# Nanobody design against an endoribonuclease L-PSP

Target, endoribonuclease L-PSP from Alphaproteobacteria: MFEVVKTGLLPSTAPVNGTVKSGTTIYSVQVPRDQTTGKTVEGDIKVQMRQTLSNLKQAIEAGGGTLADVAQVIIYITAKSDFAGMNEVYKEFFHDPYPSRATIVAELMGEGTLVEIVAHANLGKA

Starting nanobody (VHH): QVQLQESGGGLVQPGGSLRLSCAASGTTSSLDSAGWYRQAPGKERELVASIFSNGFRNYAESVEGRFTISRDNVKNTLYLQMNSLKPEDTAMYYCRDYDSGSWGQGTQVTVSS

Structure prediction before any mutation:
Amino acid sequence: MFEVVKTGLLPSTAPVNGTVKSGTTIYSVQVPRDQTTGKTVEGDIKVQMRQTLSNLKQAIEAGGGTLADVAQVIIYITAKSDFAGMNEVYKEFFHDPYPSRATIVAELMGEGTLVEIVAHANLGKA
Amino acid sequence: QVQLQESGGGLVQPGGSLRLSCAASGTTSSLDSAGWYRQAPGKERELVASIFSNGFRNYAESVEGRFTISRDNVKNTLYLQMNSLKPEDTAMYYCRDYDSGSWGQGTQVTVSS
Repeated sequence: MFEVVKTGLLPSTAPVNGTVKSGTTIYSVQVPRDQTTGKTVEGDIKVQMRQTLSNLKQAIEAGGGTLADVAQVIIYITAKSDFAGMNEVYKEFFHDPYPSRATIVAELMGEGTLVEIVAHANLGKA
Repeated sequence: QVQLQESGGGLVQPGGSLRLSCAASGTTSSLDSAGWYRQAPGKERELVASIFSNGFRNYAESVEGRFTISRDNVKNTLYLQMNSLKPEDTAMYYCRDYDSGSWGQGTQVTVSS
């Protein structure tokens, strides 16, 4: 069983919830959705990555965790040439010890979307 | 490093009210995204309420309608207005700054007839 996390982020129009919690585990998928317009933020990989990770940060916090609780991420980018810029912004949000990570080049469903992140956080017991 | 100090706890009768404060100081002092947690004896710390930089506020189901989170960015202070208090609200209450991850020392709230 899972609960839908009330994150305060603008929702997808697709039949999904961006963030759910089951027990101590938070599951979140985030895209570079501008939280004012609801559209993909305009910009290069760094702009989009920053928006995506800011959305993720709020989603995890709304579930009672922090980015330090993220144990695994899967990052989809649309071009290998974006890998360096993606990593640059990634290091602004994640710090040692880093989560487990995969980075994959794929075509994404959102128009103009350069990055999509799947994250799993575990709150663990204090 | 952000330092957090809670205040405003105490003993109150059921149905009463308290206002908790959390003052922030240090290199990051705005509490732009922050929350209140509580821990009752023998229980795990649980989220009570959050406020985010975009103004969104959320509440645990058990306190919704009774508690209000707010902040004063000029004073760098986070508040929790607690109304219609119940014995099950008895706990140590902690504030947390989400950007730094820092916790306060806690303030005790006891609701007892």

The site comprised the target's helical residues Lys57, Gln58, Glu61, Ala62 and Asp69, plus loop residues 6–8 and 64–66. Numbering is sequential along each chain, not an antibody scheme. All structures and binding effects here were computed from models, not measured.

Initially, the binder's CDR2 lay across the site, with Phe52 on the target's helix and Phe56 on its 6–8 loop. Binder Tyr37 hydrogen-bonded to the backbone of target Gly64, while binder Tyr98 rested on target Glu61. Binder Asp99 and Glu44 formed salt bridges with target Lys57 and Lys125, respectively.

## Candidate 1: F52L/N58Y

The predicted effect of F52L/N58Y was strongly negative. In the binder's CDR2, Phe52 had covered target Gln58, Glu61 and Ala62, and Asn58 had hydrogen-bonded to the backbone of target Lys6 and Ala62. The variant could not be placed reliably, and neither change could be blamed individually. The starting design remained the running best.

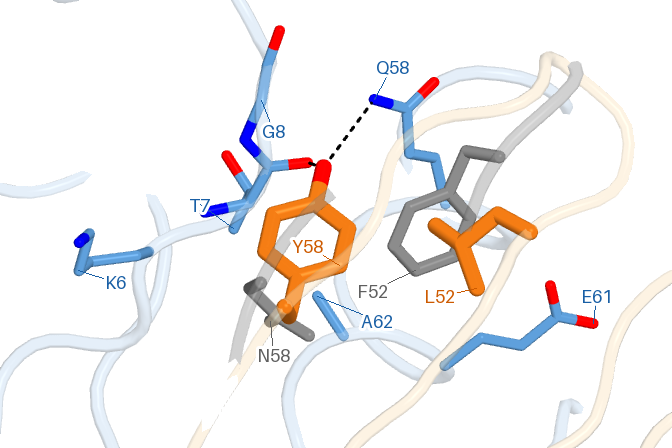
F52L/N58Y beside target Lys6, Gln58, Glu61 and Ala62, with old side chains gray, new ones orange and target residues blue. Each close-up shows one of several predicted models, with close polar atoms joined by dashes; the discussion ignores those that don't recur across predictions.

## Candidate 2: F56M/N58H

F56M/N58H was expected to hurt badly. Flexible methionine replaced the binder ring lying against target Lys6, Thr7 and Gly8, while histidine replaced the hydrogen-bonding asparagine. Either might have disturbed the fit along that loop, but no dependable binding geometry emerged.

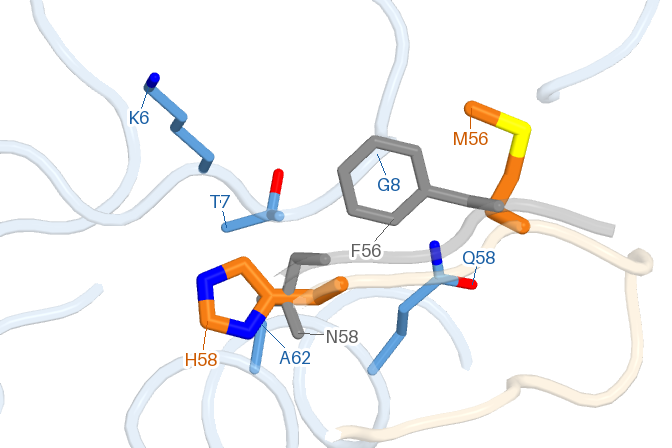
F56M/N58H near target Lys6, Thr7, Gly8 and Ala62.

## Candidate 3: S50T

S50T had a large negative predicted effect. Binder Ser50, in CDR2, only grazed target Glu61, yet adding a methyl group left the docking uncertain. Crowding was possible, though so light a contact did not explain the result.

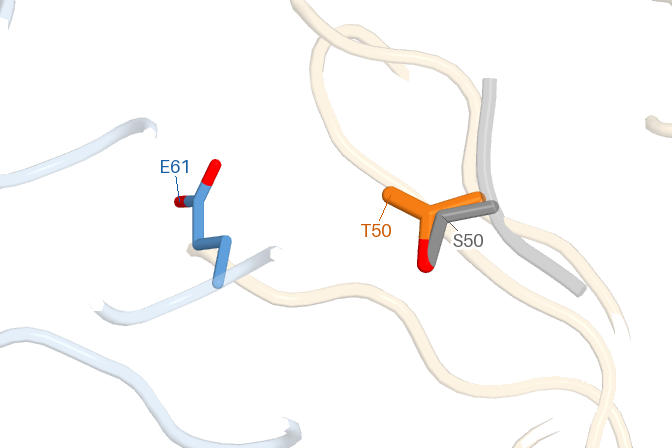
S50T next to target Glu61.

## Candidate 4: F52M/R96S

Pairing F52M with R96S was expected to hurt severely. The binder gave up its ring over the target helix, along with a CDR3 arginine that skimmed target Gly64, Gly65 and Thr66. No trustworthy complex resulted, and the two losses could not be separated.

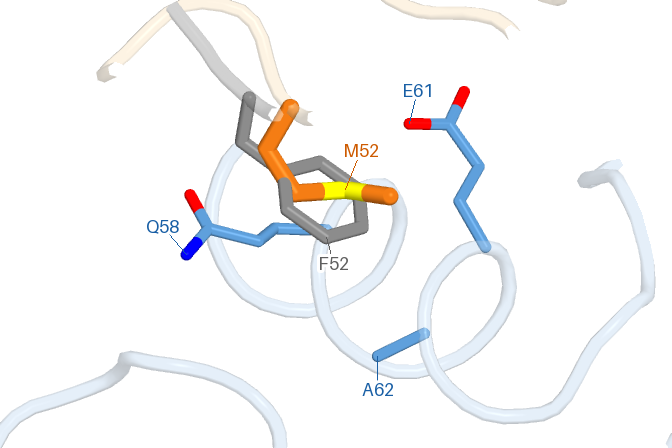
F52M facing target Gln58, Glu61 and Ala62.

## Candidate 5: S33K/N58I

For S33K/N58I, the prediction was sharply negative. Binder Ser33, in CDR1, had lightly contacted target Glu61. Lysine offered an opposite charge but much more length, while isoleucine removed the hydrogen-bonding side chain at binder position 58. The model found no convincing placement, leaving the cause open.

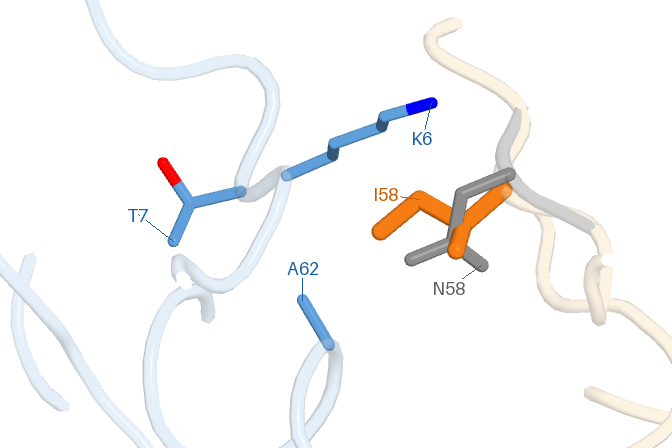
N58I, laid onto the earlier design's pose, near target Lys6, Thr7 and Ala62.

## Candidate 6: N58L/G101S

N58L/G101S was expected to help. Binder Leu58 traded asparagine's backbone hydrogen bonds for nonpolar contact with target Lys6 and Ala62, plausibly suiting lysine's hydrocarbon stem and alanine's methyl. In CDR3, Ser101 hydrogen-bonded to target Thr66, where glycine had made no lasting contact.

Hydrogen bonds also appeared from binder Ser33 to target Glu61, binder Asn54 to target Gln58, and binder Arg96 to the target's Gly64 backbone. The credit belonged to the pair, and both changes entered the new running best.

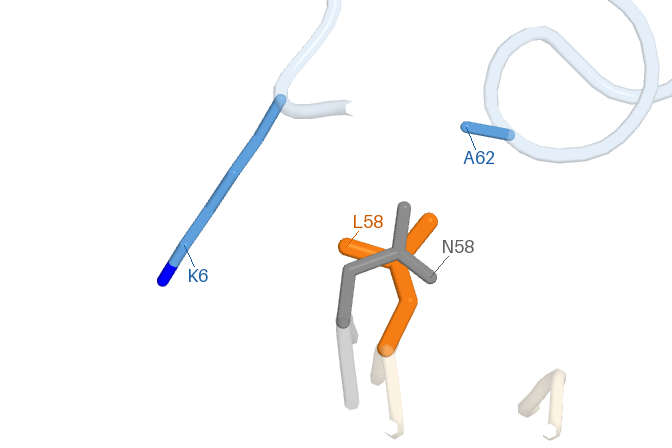
N58L against target Lys6 and Ala62.

## Candidate 7: S101I

The predicted effect of S101I was negative. Isoleucine lay against target Thr66 and Ala68 but could not keep serine's hydrogen bond. Binder Arg45 also lost contact with target Ala126, and binder Arg96 lost a salt bridge to target Asp69. A small hydroxyl seemed a better partner for the threonine than hydrophobic bulk.

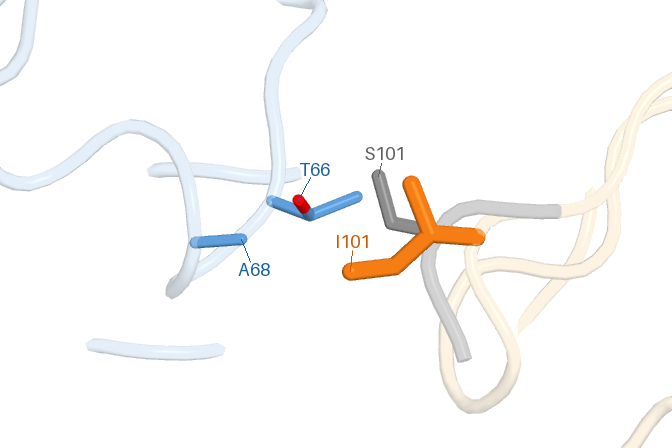
S101I beside target Thr66 and Ala68.

## Candidate 8: N54V

N54V was expected to hurt considerably. The binder's CDR2 asparagine had hydrogen-bonded to target Gln58, whereas valine hardly reached it. The glutamine's amide probably needed a polar partner here.

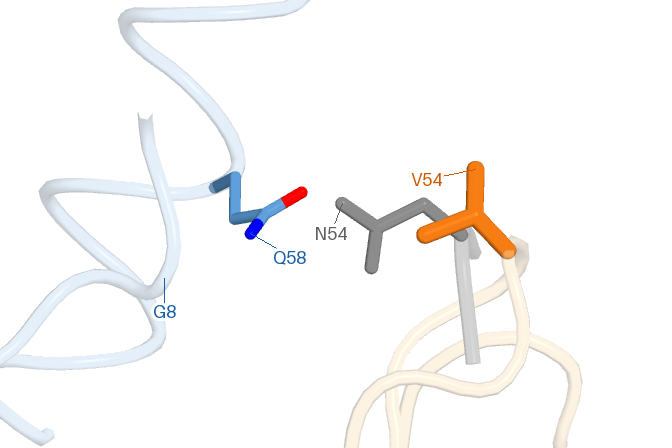
N54V near target Gly8 and Gln58.

## Candidate 9: F52Y

F52Y gave a strongly negative prediction. Tyrosine kept the binder's ring but added a hydroxyl, and the model no longer settled on an arrangement. The patch formed by target Gln58, Glu61 and Ala62 may have lacked room or a partner for that group.

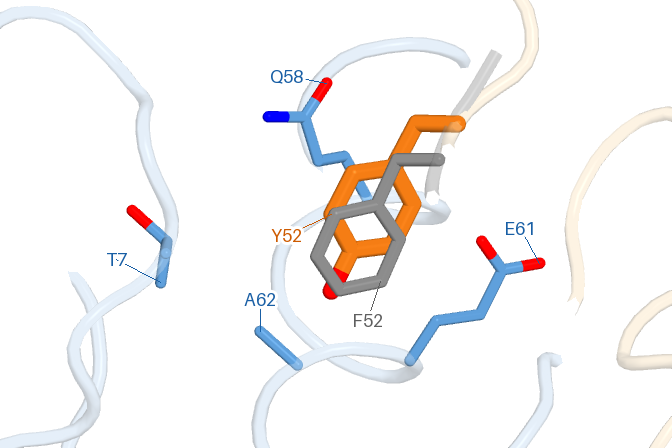
F52Y among target Thr7, Gln58, Glu61 and Ala62.

## Candidate 10: F52V

Shrinking the same binder residue with F52V was expected to hurt. Valine still touched target Gln58 and Glu61 but no longer Ala62. Binder Ser33 gained a hydrogen bond to target Lys57, and binder Leu47 met target Gly64, but these apparently did not make up for the ring's coverage.

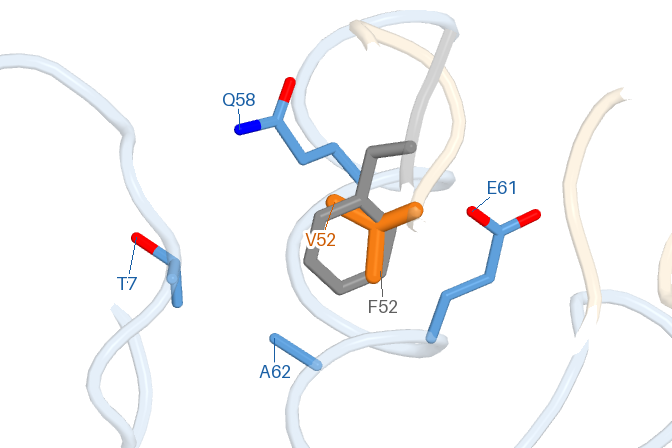
F52V with target Thr7, Gln58, Glu61 and Ala62.

## Candidate 11: S33T

With S33T, the predicted effect was negative. The binder's threonine kept the hydrogen bond to target Glu61 and added close contact with that residue. The contacts therefore did not explain the decline, although the extra methyl may have fitted awkwardly.

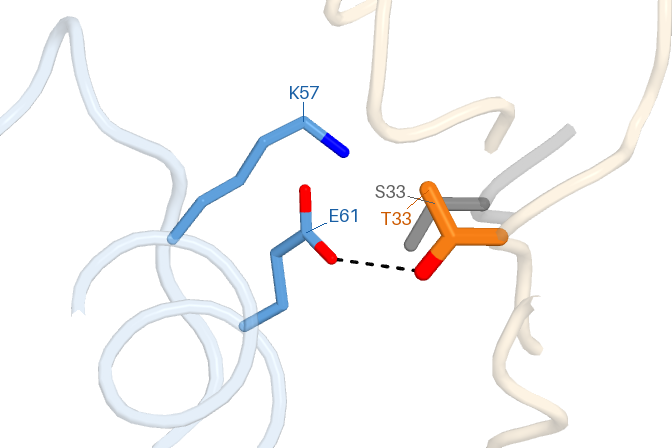
S33T near target Lys57 and Glu61.

## Candidate 12: F52L

F52L, this time alone, was expected to hurt greatly. Without the binder's ring over target Gln58, Glu61 and Ala62, the complex became poorly defined. Hydrophobicity was apparently insufficient, suggesting that phenylalanine's flat shape mattered. Why leucine fared worse than valine remained unclear.

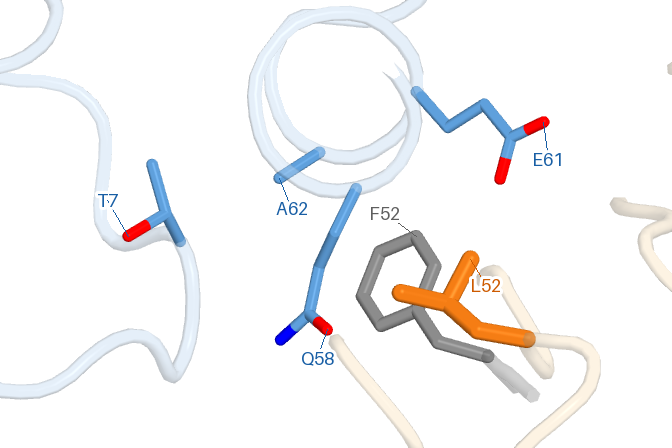
F52L opposite target Thr7, Gln58, Glu61 and Ala62.

## Candidate 13: R96Y

The predicted effect of R96Y was heavily negative. Binder Arg96 had hydrogen-bonded to the backbone of target Gly64 and paired with target Asp69. The tyrosine variant had no reliable docking, perhaps because a rigid, neutral ring could not reproduce arginine's reach and hydrogen-bond donors.

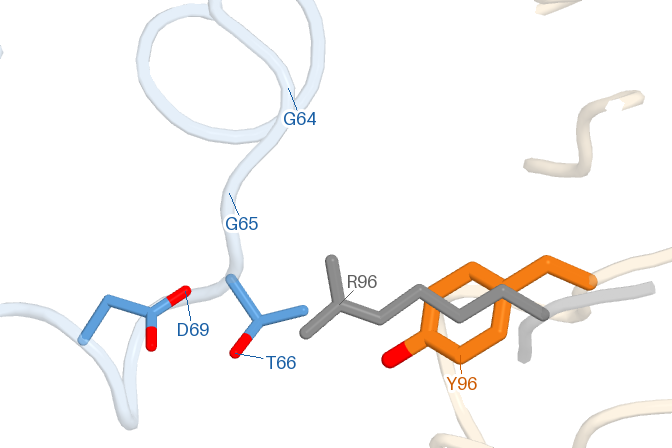
R96Y by target Gly64, Gly65, Thr66 and Asp69.

## Candidate 14: S33R

S33R was expected to hurt substantially. Arginine replaced the binder serine bonded to target Glu61, and the nanobody's position became uncertain. Charge complementarity looked attractive, but the lysine, threonine and arginine variants were all consistent with limited room here. Nearby target Lys57 may also have repelled a positive charge.

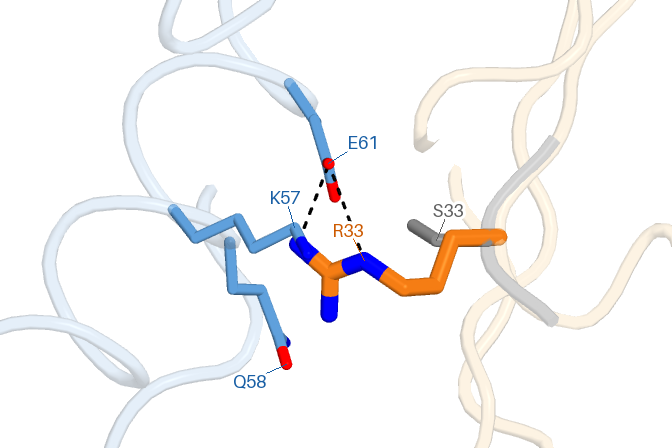
S33R near target Lys57, Gln58 and Glu61.

## Candidate 15: S53A

S53A had a positive predicted effect. Binder Ser53, in CDR2, had only brushed target Lys57, and alanine made no consistent target contact. The salt bridge from binder Arg96 to target Asp69 also disappeared. The contacts did not account for the gain, though an effect on loop shape was possible. Ala53 joined the running best.

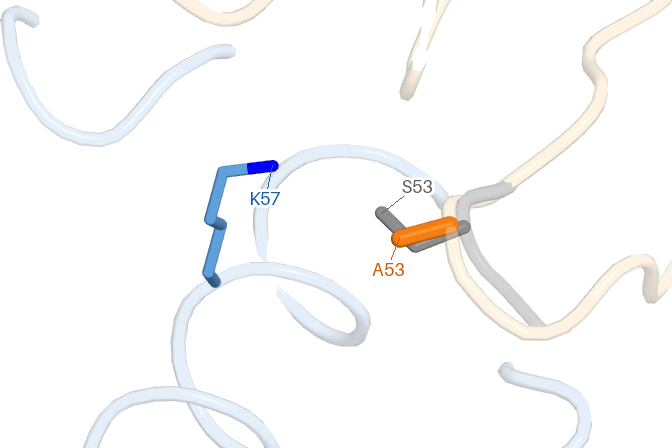
S53A near target Lys57.

## Candidate 16: N54S

N54S was expected to help. Like asparagine, the binder's serine hydrogen-bonded to target Gln58, so no new contact explained the improvement. A shorter side chain may have made that bond at less conformational cost, while retaining the polarity valine lacked. Ser54 was carried forward.

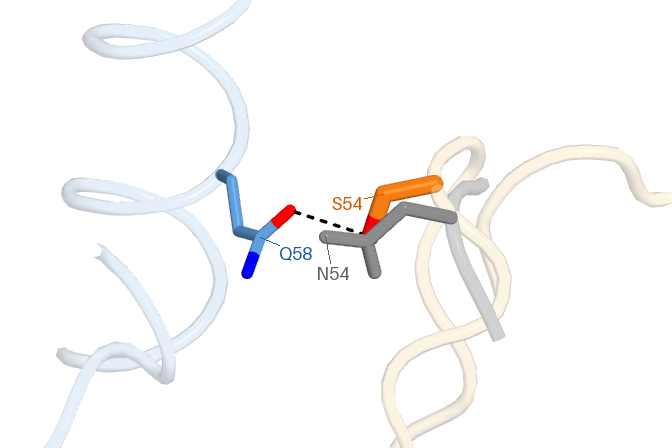
N54S beside target Gln58.

## The best design and what the target wants

Candidate 16 was the overall best, carrying S53A/N54S/N58L/G101S. Its modelled interface was confident, and it was predicted to be far better than the start.

Final nanobody: QVQLQESGGGLVQPGGSLRLSCAASGTTSSLDSAGWYRQAPGKERELVASIFASGFRLYAESVEGRFTISRDNVKNTLYLQMNSLKPEDTAMYYCRDYDSSSWGQGTQVTVSS

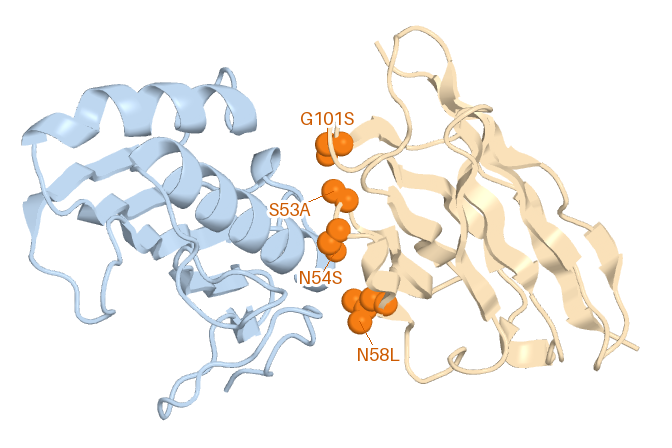
The whole final complex, with the target pale blue, the binder pale orange and side chains differing from the start as orange spheres.

The predictions favored a closely fitted nonpolar center: binder Phe52 over target Gln58, Glu61 and Ala62, with binder Leu58 against target Lys6 and Ala62, though that leucine was never tested alone. Around it they favored small hydrogen-bonding side chains, with binder Ser33, Ser54 and Ser101 meeting target Glu61, Gln58 and Thr66, respectively. Alanine was preferred at binder position 53.

Binder Arg96 and Tyr37 engaged the target's Gly64 backbone, and the arginine's salt bridge appeared dispensable. Binder Phe56 rested on target Gly8, and binder Tyr98 on target Glu61 and Thr66. Binder Asp99 paired with target Lys57 despite sitting near the like-charged Glu61. Of these supporting residues, only Arg96 was tested individually.

On the binder, the predictions argued against replacing Phe52 or Arg96, enlarging Ser33 or Ser50, and putting branched hydrophobic residues at 54 or 101. Side-chain size and shape appeared to matter more than added contacts or an apparently matching charge.